The target is a DUF1902 domain-containing protein from Enterobacterales.

Target sequence: MGVVITRIEAFVVNVIHDDMWIAECDELGLVTEAKTYDELTEKVWEIAPELYEINGLGDHSEVFRLKFVQEQSSDSRVAL

Starting nanobody, numbered sequentially along the chain: EVQLVESGGGLVQAGGSLRLSCVASGITIGSDTLAWYRQPPGNERDWVATILGSRTRSADSVKGRFTVSRDNAKNTLYLQMNSLEPEDTATYYCWDEDNRIWGQGTLVTVSS

Here is the predicted structure of the unmutated complex.
Amino acid sequence: MGVVITRIEAFVVNVIHDDMWIAECDELGLVTEAKTYDELTEKVWEIAPELYEINGLGDHSEVFRLKFVQEQSSDSRVAL
Amino acid sequence: EVQLVESGGGLVQAGGSLRLSCVASGITIGSDTLAWYRQPPGNERDWVATILGSRTRSADSVKGRFTVSRDNAKNTLYLQMNSLEPEDTATYYCWDEDNRIWGQGTLVTVSS
């Protein structure tokens, strides 16, 4: 077993619902979309490891965390 | 065979502008998530900008100066670079996220 490195701070993935479910994370250069929230999270996890390496943040031996954040206001709340 | 080919790089004075092109062949890029990355000499690749549909995101270092766009009729991704600085010197690569394909790169050198 190799050494597993865990990044201390999670990357913030901003989630927006605007006809589609949209995920954005500038630290990873991540922008993606899906028809459902579940599909969105699956796509984020499919592409995030590659983006992590592409952006020089680490390699496959590392564990990183994602924090999915969606803001809702009292006048425009979005159901999941 | 699927290829992305960048062009439009060159030597430019600080404060100048360049427009990079990335032409795809073997695929239609219409709805793909597309991005520009750059690799400064001796450094890691840095994300520059991404386009998905009409939505674009850019790195803070280029925000307001660089604009990513695409022309689906020409199967081409663009990067309009304005107010260039010596720190923008790098090899610029286009990337198709859906197909996970890189272009070969085009060198941009910004002289002071």

All structures and effects on binding described here are computed estimates, untested by experiment.

## Step 1: Three loops

What does G30S/T56I/E97L, one substitution in each binding loop, do to the starting design? It is predicted to be advantageous, and the variant becomes the incumbent, the design on which further substitutions are made.

Leu97 in CDR3 lies against target Ile47 as Glu97 did, plausibly giving that hydrophobic side chain a better partner. Binder Tyr37 and Thr50 gain hydrogen bonds to target Asn55 and the Gly29 backbone, respectively, while binder Trp47 loses its backbone bond to Asn55. The new Ser30 and Ile56 make no steady contact, though their contribution cannot be excluded.

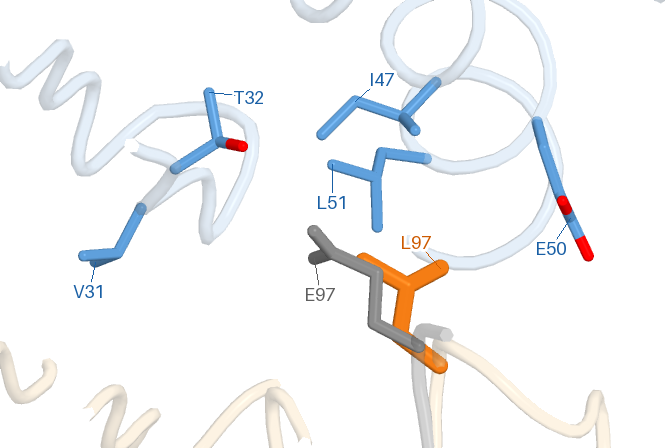
E97L near target Ile47, Glu50 and Leu51, with the old side chain gray, the new one orange and target residues blue. Each close-up shows one of several predicted models, with close polar atoms joined by dashes; a bond that most other predictions lack is treated as absent in the text.

## Step 2: CDR2 and CDR3

How does R57L/S58N/W95F/R100K compare? It is predicted to bind worse, so the incumbent stays.

Binder Arg57 forms salt bridges with target Glu24 and Asp26, which uncharged leucine cannot replace. Binder Trp95 spans target Glu50, Leu51 and Ile54, whereas the smaller phenylalanine reaches only Ile54, and binder Leu97 also leaves target Ile47. These losses seem likelier causes than binder Asn58, which stays peripheral, or Lys100, which still pairs with target Glu50.

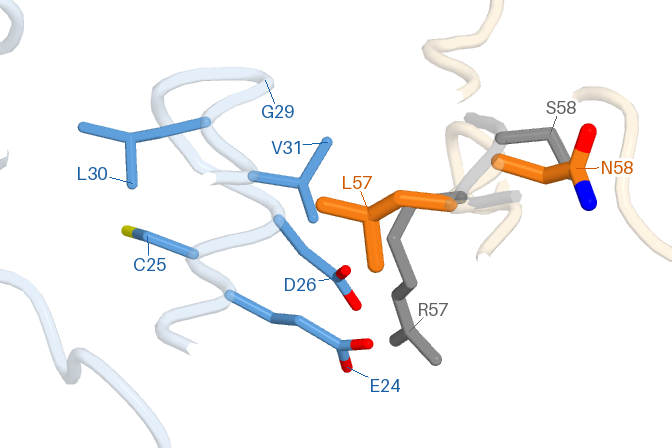
R57L/S58N near target Glu24, Asp26, Gly29 and Val31.

## Step 3: Position 28

Does T28I in CDR1 make a difference? It is predicted to be tolerated, with binding about unchanged, and is not carried forward. Neither polar threonine nor hydrophobic isoleucine steadily touches the target, which fits the neutral result.

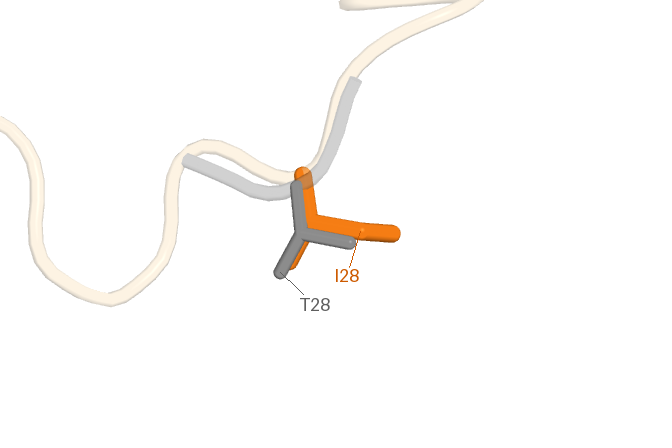
T28I, with no target residue near enough to draw.

## Step 4: Aromatics for arginines

What follows from R55Y/S58D/L97V/R100F? The variant is predicted to bind far worse and is set aside.

Binder Tyr55 hydrogen-bonds to target Glu24 but lacks arginine's salt bridges to Asp18 and Glu24. Binder Phe100 rests on target Glu46 and Ile47, giving up the bridge to Glu50. Binder Val97 still meets Ile47 and Asp58 has no steady partner, while the hydrogen bonds gained in step 1 give way to others. Removing positive charge while adding negative charge probably suits this acidic surface poorly.

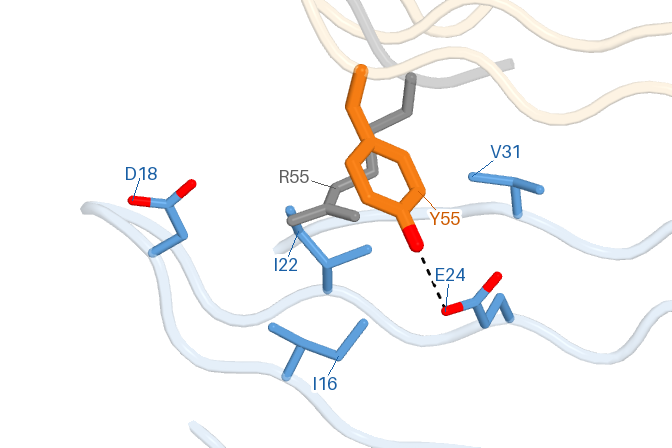
R55Y near target Asp18, Ile22, Glu24 and Val31.

## Step 5: Three ring side chains

How does the nanobody respond to T50W/R57Y/R100H? The combination is predicted to be severely damaging and is dropped.

The variant cannot be placed reliably on the target, so its contacts are unknown. In the incumbent, the small Thr50 sits against target Val31 and bonds to the Gly29 backbone. Tryptophan might crowd that spot, and both replaced arginines had supplied salt bridges.

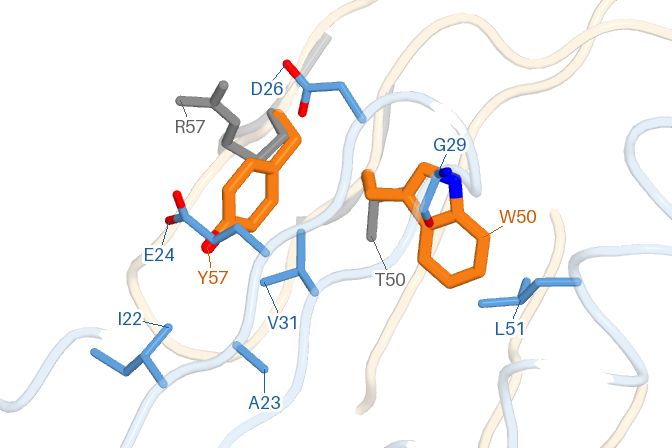
T50W/R57Y laid onto the incumbent's pose, near target Glu24, Asp26, Gly29 and Val31.

## Step 6: Leucines and arginines

Where does L52T/R57K/L97F/R100K lead? Predicted binding is far worse, again without a dependable model of the complex, and the incumbent remains.

Binder Leu52 had covered target Val31, Thr32 and Glu33, and threonine offers less hydrophobic surface. Lysine keeps arginine's charge but lacks its flat, hydrogen-bonding guanidinium group, while phenylalanine adds bulk at 97. Any of these could contribute.

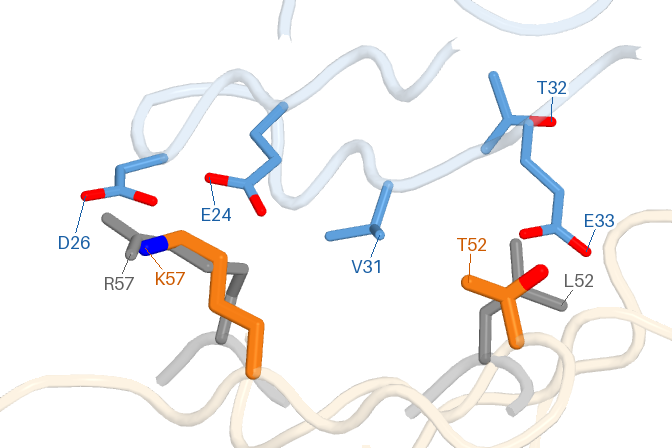
L52T/R57K with target Glu24, Asp26, Val31, Thr32 and Glu33.

## Step 7: Rearranging charge

What is the effect of R55K/R57I/S58R/W95T? It is predicted to be damaging and is not kept.

Binder Lys55 and Ile57 still touch the target, but neither forms the former salt bridges, and the new Arg58 finds no steady partner. Positive charge apparently helps only where it reaches an acid. In CDR3, Thr95 loses tryptophan's hold on the target helix, and Leu97 parts from target Ile47.

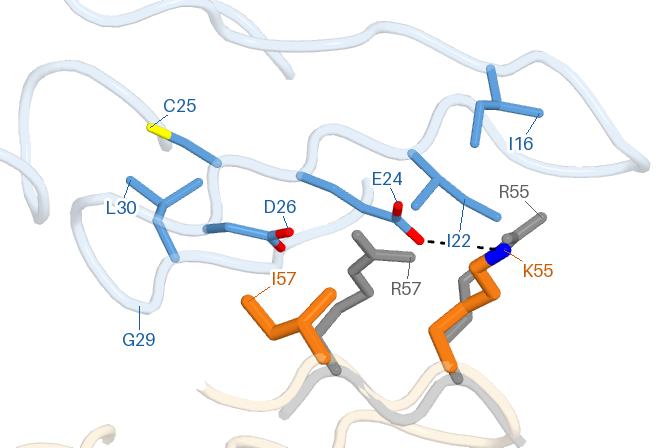
R55K/R57I near target Ile22, Glu24, Asp26 and Gly29.

## Step 8: Polarity in CDR2

How does L52Q/R55F/S58R/L97I fare? This variant is predicted to bind worse, leaving the incumbent in place.

Binder Gln52, Arg58 and Ile97 keep their predecessors' neighbors. The clearest change is at binder Phe55, which lies against target Ile22 and Glu33 but cannot pair with Asp18 and Glu24. That loss is a plausible cause, although unchanged neighbors elsewhere need not mean an equally good fit.

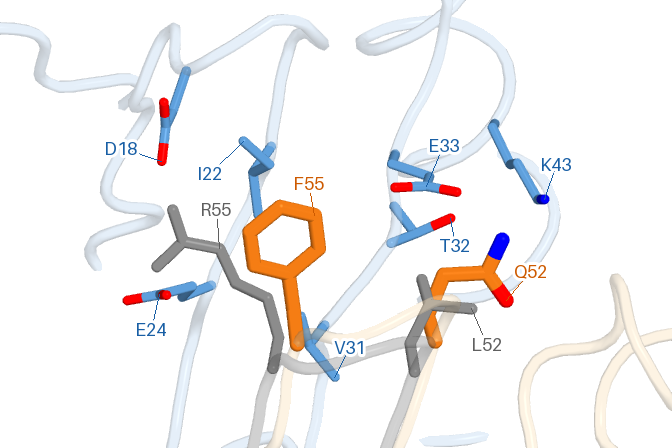
L52Q/R55F near target Asp18, Ile22, Glu24, Val31 and Glu33.

## Step 9: One methyl group

Does T33S in CDR1 matter? The variant is predicted to bind better and becomes the incumbent.

Binder Thr33 only grazes target Val31, whereas Ser33 hydrogen-bonds to its backbone. Removing the methyl group may let the hydroxyl approach the target strand. Elsewhere, binder Asp98 gains a salt bridge to target Lys43, while binder Arg57 loses its bridge to target Glu24 and binder Arg100 fits less closely against target Glu50. The substitution stands alone, so it earns the credit, though part of its effect may be indirect.

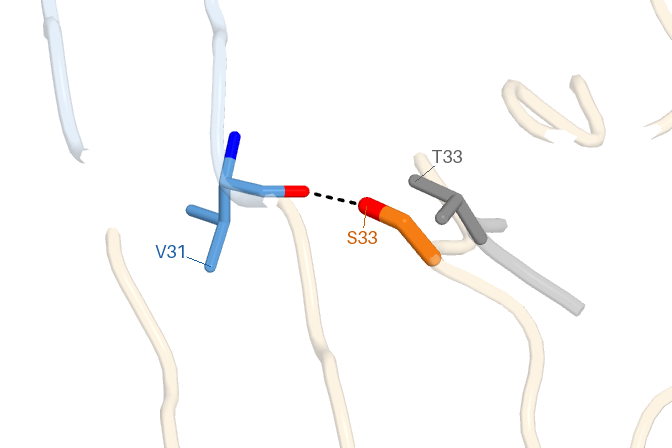
T33S beside target Val31.

## Step 10: Amides and hydrophobes

What happens with S33N/L52F/R55I/R100Q? The set is predicted to be damaging and is not adopted.

Binder Asn33 preserves the bond to target Val31, and binder Phe52 covers the same stretch as leucine. However, binder Ile55 loses the salt bridge to target Glu24, and binder Gln100 trades bridges to target Glu46 and Glu50 for a neutral hydrogen bond to Glu50. The binder's Thr50 hydrogen bond and Asp98 bridge also vanish. Its Arg57 pairs with Glu24 again, apparently without making up the difference.

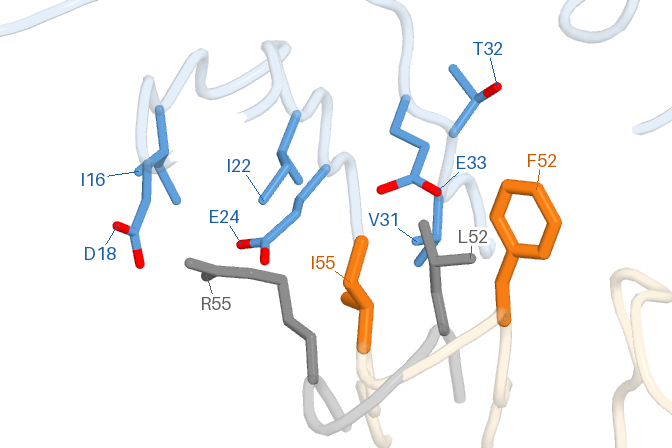
L52F/R55I near target Ile22, Glu24, Val31 and Glu33.

## Step 11: Positions 57, 97 and 100

What does R57L/L97H/R100K bring? Far worse binding is predicted, so the incumbent holds.

Binder Leu57 touches target Asp26 but cannot balance its charge. The more polar His97 meets target Leu51 instead of Ile47, and binder Lys100 keeps target Glu50 while losing Glu46 and Ile47. Binder Trp95 and Asp98 also separate from target Leu51 and Lys43, respectively, suggesting a broadly loosened CDR3.

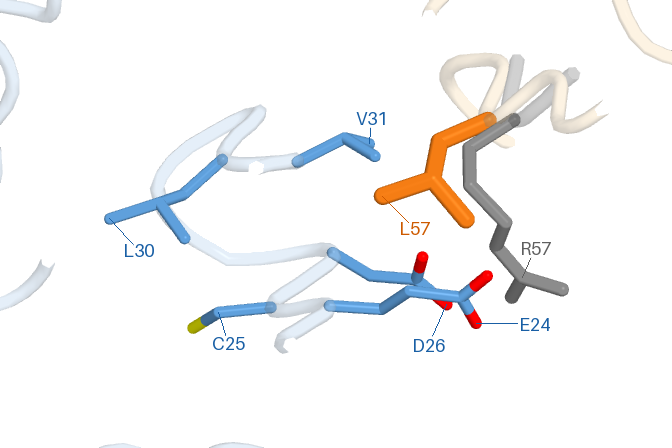
R57L near target Glu24, Asp26 and Val31.

## Step 12: Within CDR1

How does T28D/S30G/S33T affect the design? It is predicted to bind worse, and the substitutions are discarded.

Binder positions 28 and 30 have no steady contact before or after. Restoring Thr33 removes the hydrogen bond to target Val31, and binder Asp98 loses target Lys43. This mirrors step 9 and points to position 33 as the likely cause.

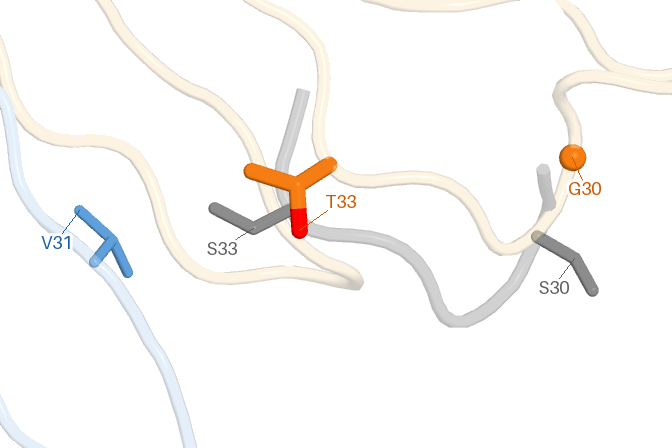
S30G/S33T with target Val31.

## Step 13: Aromatics for leucines

What comes of S33T/L52F/L97Y? It is predicted to be strongly damaging and goes no further.

Binder Thr33 again lacks the bond to target Val31, and the binder's Asp98 and Arg55 lose their salt bridges, although Arg57 regains target Glu24. Binder Phe52 keeps leucine's neighbors, and Tyr97 reaches target Glu50 as well as Ile47. The drop exceeds that of step 12, so the rings may carry a cost of their own.

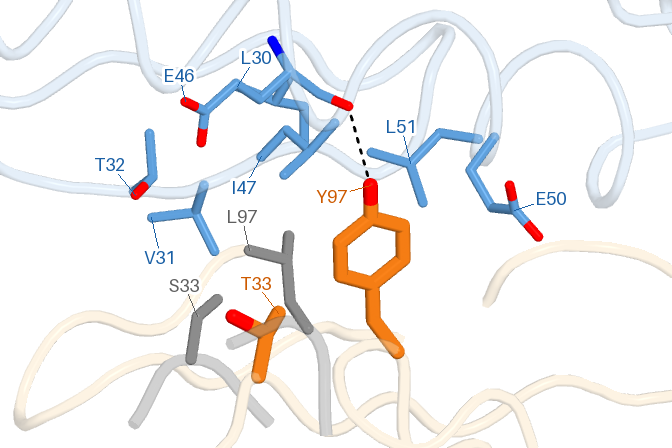
S33T/L97Y near target Val31, Ile47 and Glu50.

## Step 14: Similar side chains

How much do the modest changes S30G/S33T/R57K/R100K matter? Together they are predicted to make binding far worse, and the incumbent is retained.

No trustworthy bound arrangement emerges to explain why. Losing binder Ser33 is already expected to hurt, and the lysines may fail to reproduce the arginines' reach toward target Asp26, Glu46 and Glu50.

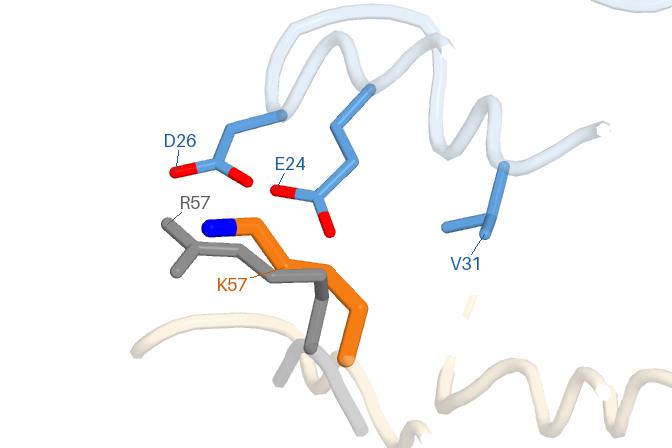
R57K with target Glu24, Asp26 and Val31.

## Step 15: Across the loops

What does I29L/L34I/S58Y/N99T do? It is predicted to be advantageous, and all four substitutions enter the incumbent.

Binder positions 29, 34 and 99 have no steady target contact in either form, and Tyr58 merely brushes target Asp26, which serine did not steadily reach. The contacts do not explain the gain. A subtle change in loop shape is one possibility.

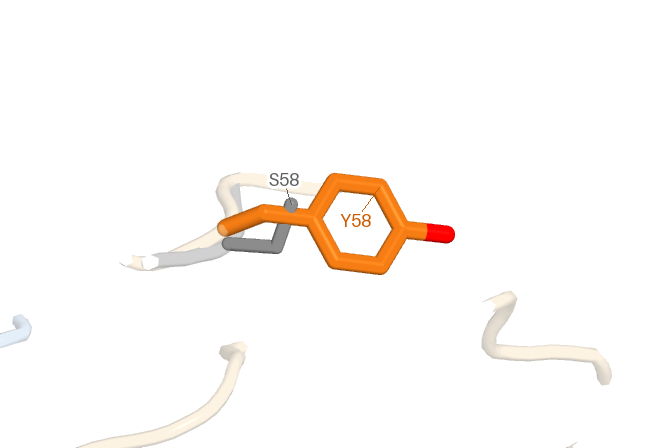
S58Y, with no target residue close enough to be shown.

## Step 16: Relocating an arginine

How does L52R/R57Y/D98N turn out? The variant is predicted to bind far worse and is rejected.

Its placement on the target is uncertain, so only the old contacts offer clues. The substitutions remove the charges that paired with target Asp26 and Lys43, and put a long, charged side chain where leucine covered target Val31.

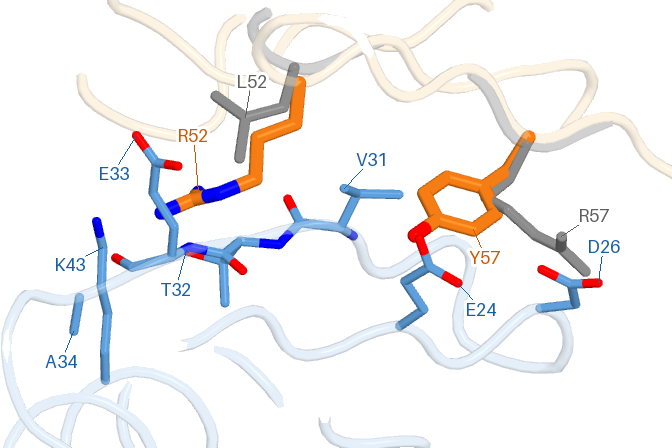
L52R/R57Y laid onto the incumbent's pose, near target Glu24, Asp26, Val31 and Glu33.

## What this target wants

The best design comes from step 15 and is predicted to bind far better than the start. It carries I29L/G30S/T33S/L34I/T56I/S58Y/E97L/N99T.

Final sequence: EVQLVESGGGLVQAGGSLRLSCVASGITLSSDSIAWYRQPPGNERDWVATILGSRIRYADSVKGRFTVSRDNAKNTLYLQMNSLEPEDTATYYCWDLDTRIWGQGTLVTVSS

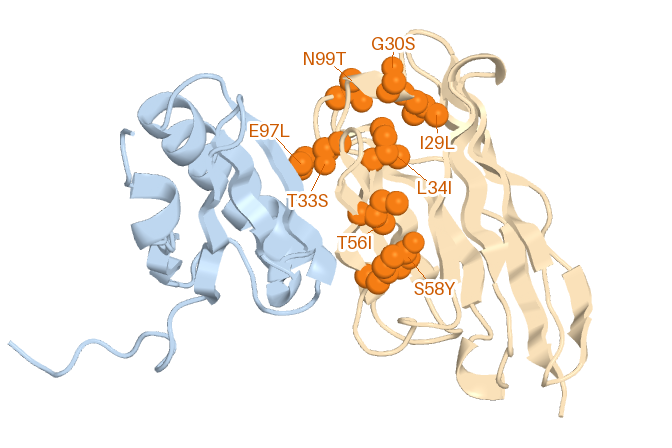
The final complex, with the target pale blue, the binder pale orange and side chains that differ from the start as orange spheres.

Along the target strand from Gly29 to Glu33, the predictions favor small hydroxyl side chains that reach the backbone, binder Ser33 and Thr50, alongside hydrophobic Leu52. Serine over threonine at 33 is the only gain traced to a single substitution.

Against target Ile47, Leu51 and Ile54, they favor a hydrophobic cover of broad Trp95 and aliphatic Leu97. The binder's framework aromatics, never varied here, extend the interface: Tyr37 and Trp102 meet target Ile54, and Trp47 meets target Asp26 and Gly29.

Around these patches, they favor complementary charges: binder Arg55 for target Asp18 and Glu24, binder Arg57 for target Asp26, binder Arg100 for target Glu50, and binder Asp98 for target Lys43.

The predictions argue against replacing those arginines, even with lysine, shrinking Trp95, or putting rings at binder positions 52 and 97. Each of these changes was tried only alongside others, so the warnings rest on a recurring pattern and the individual costs remain unknown.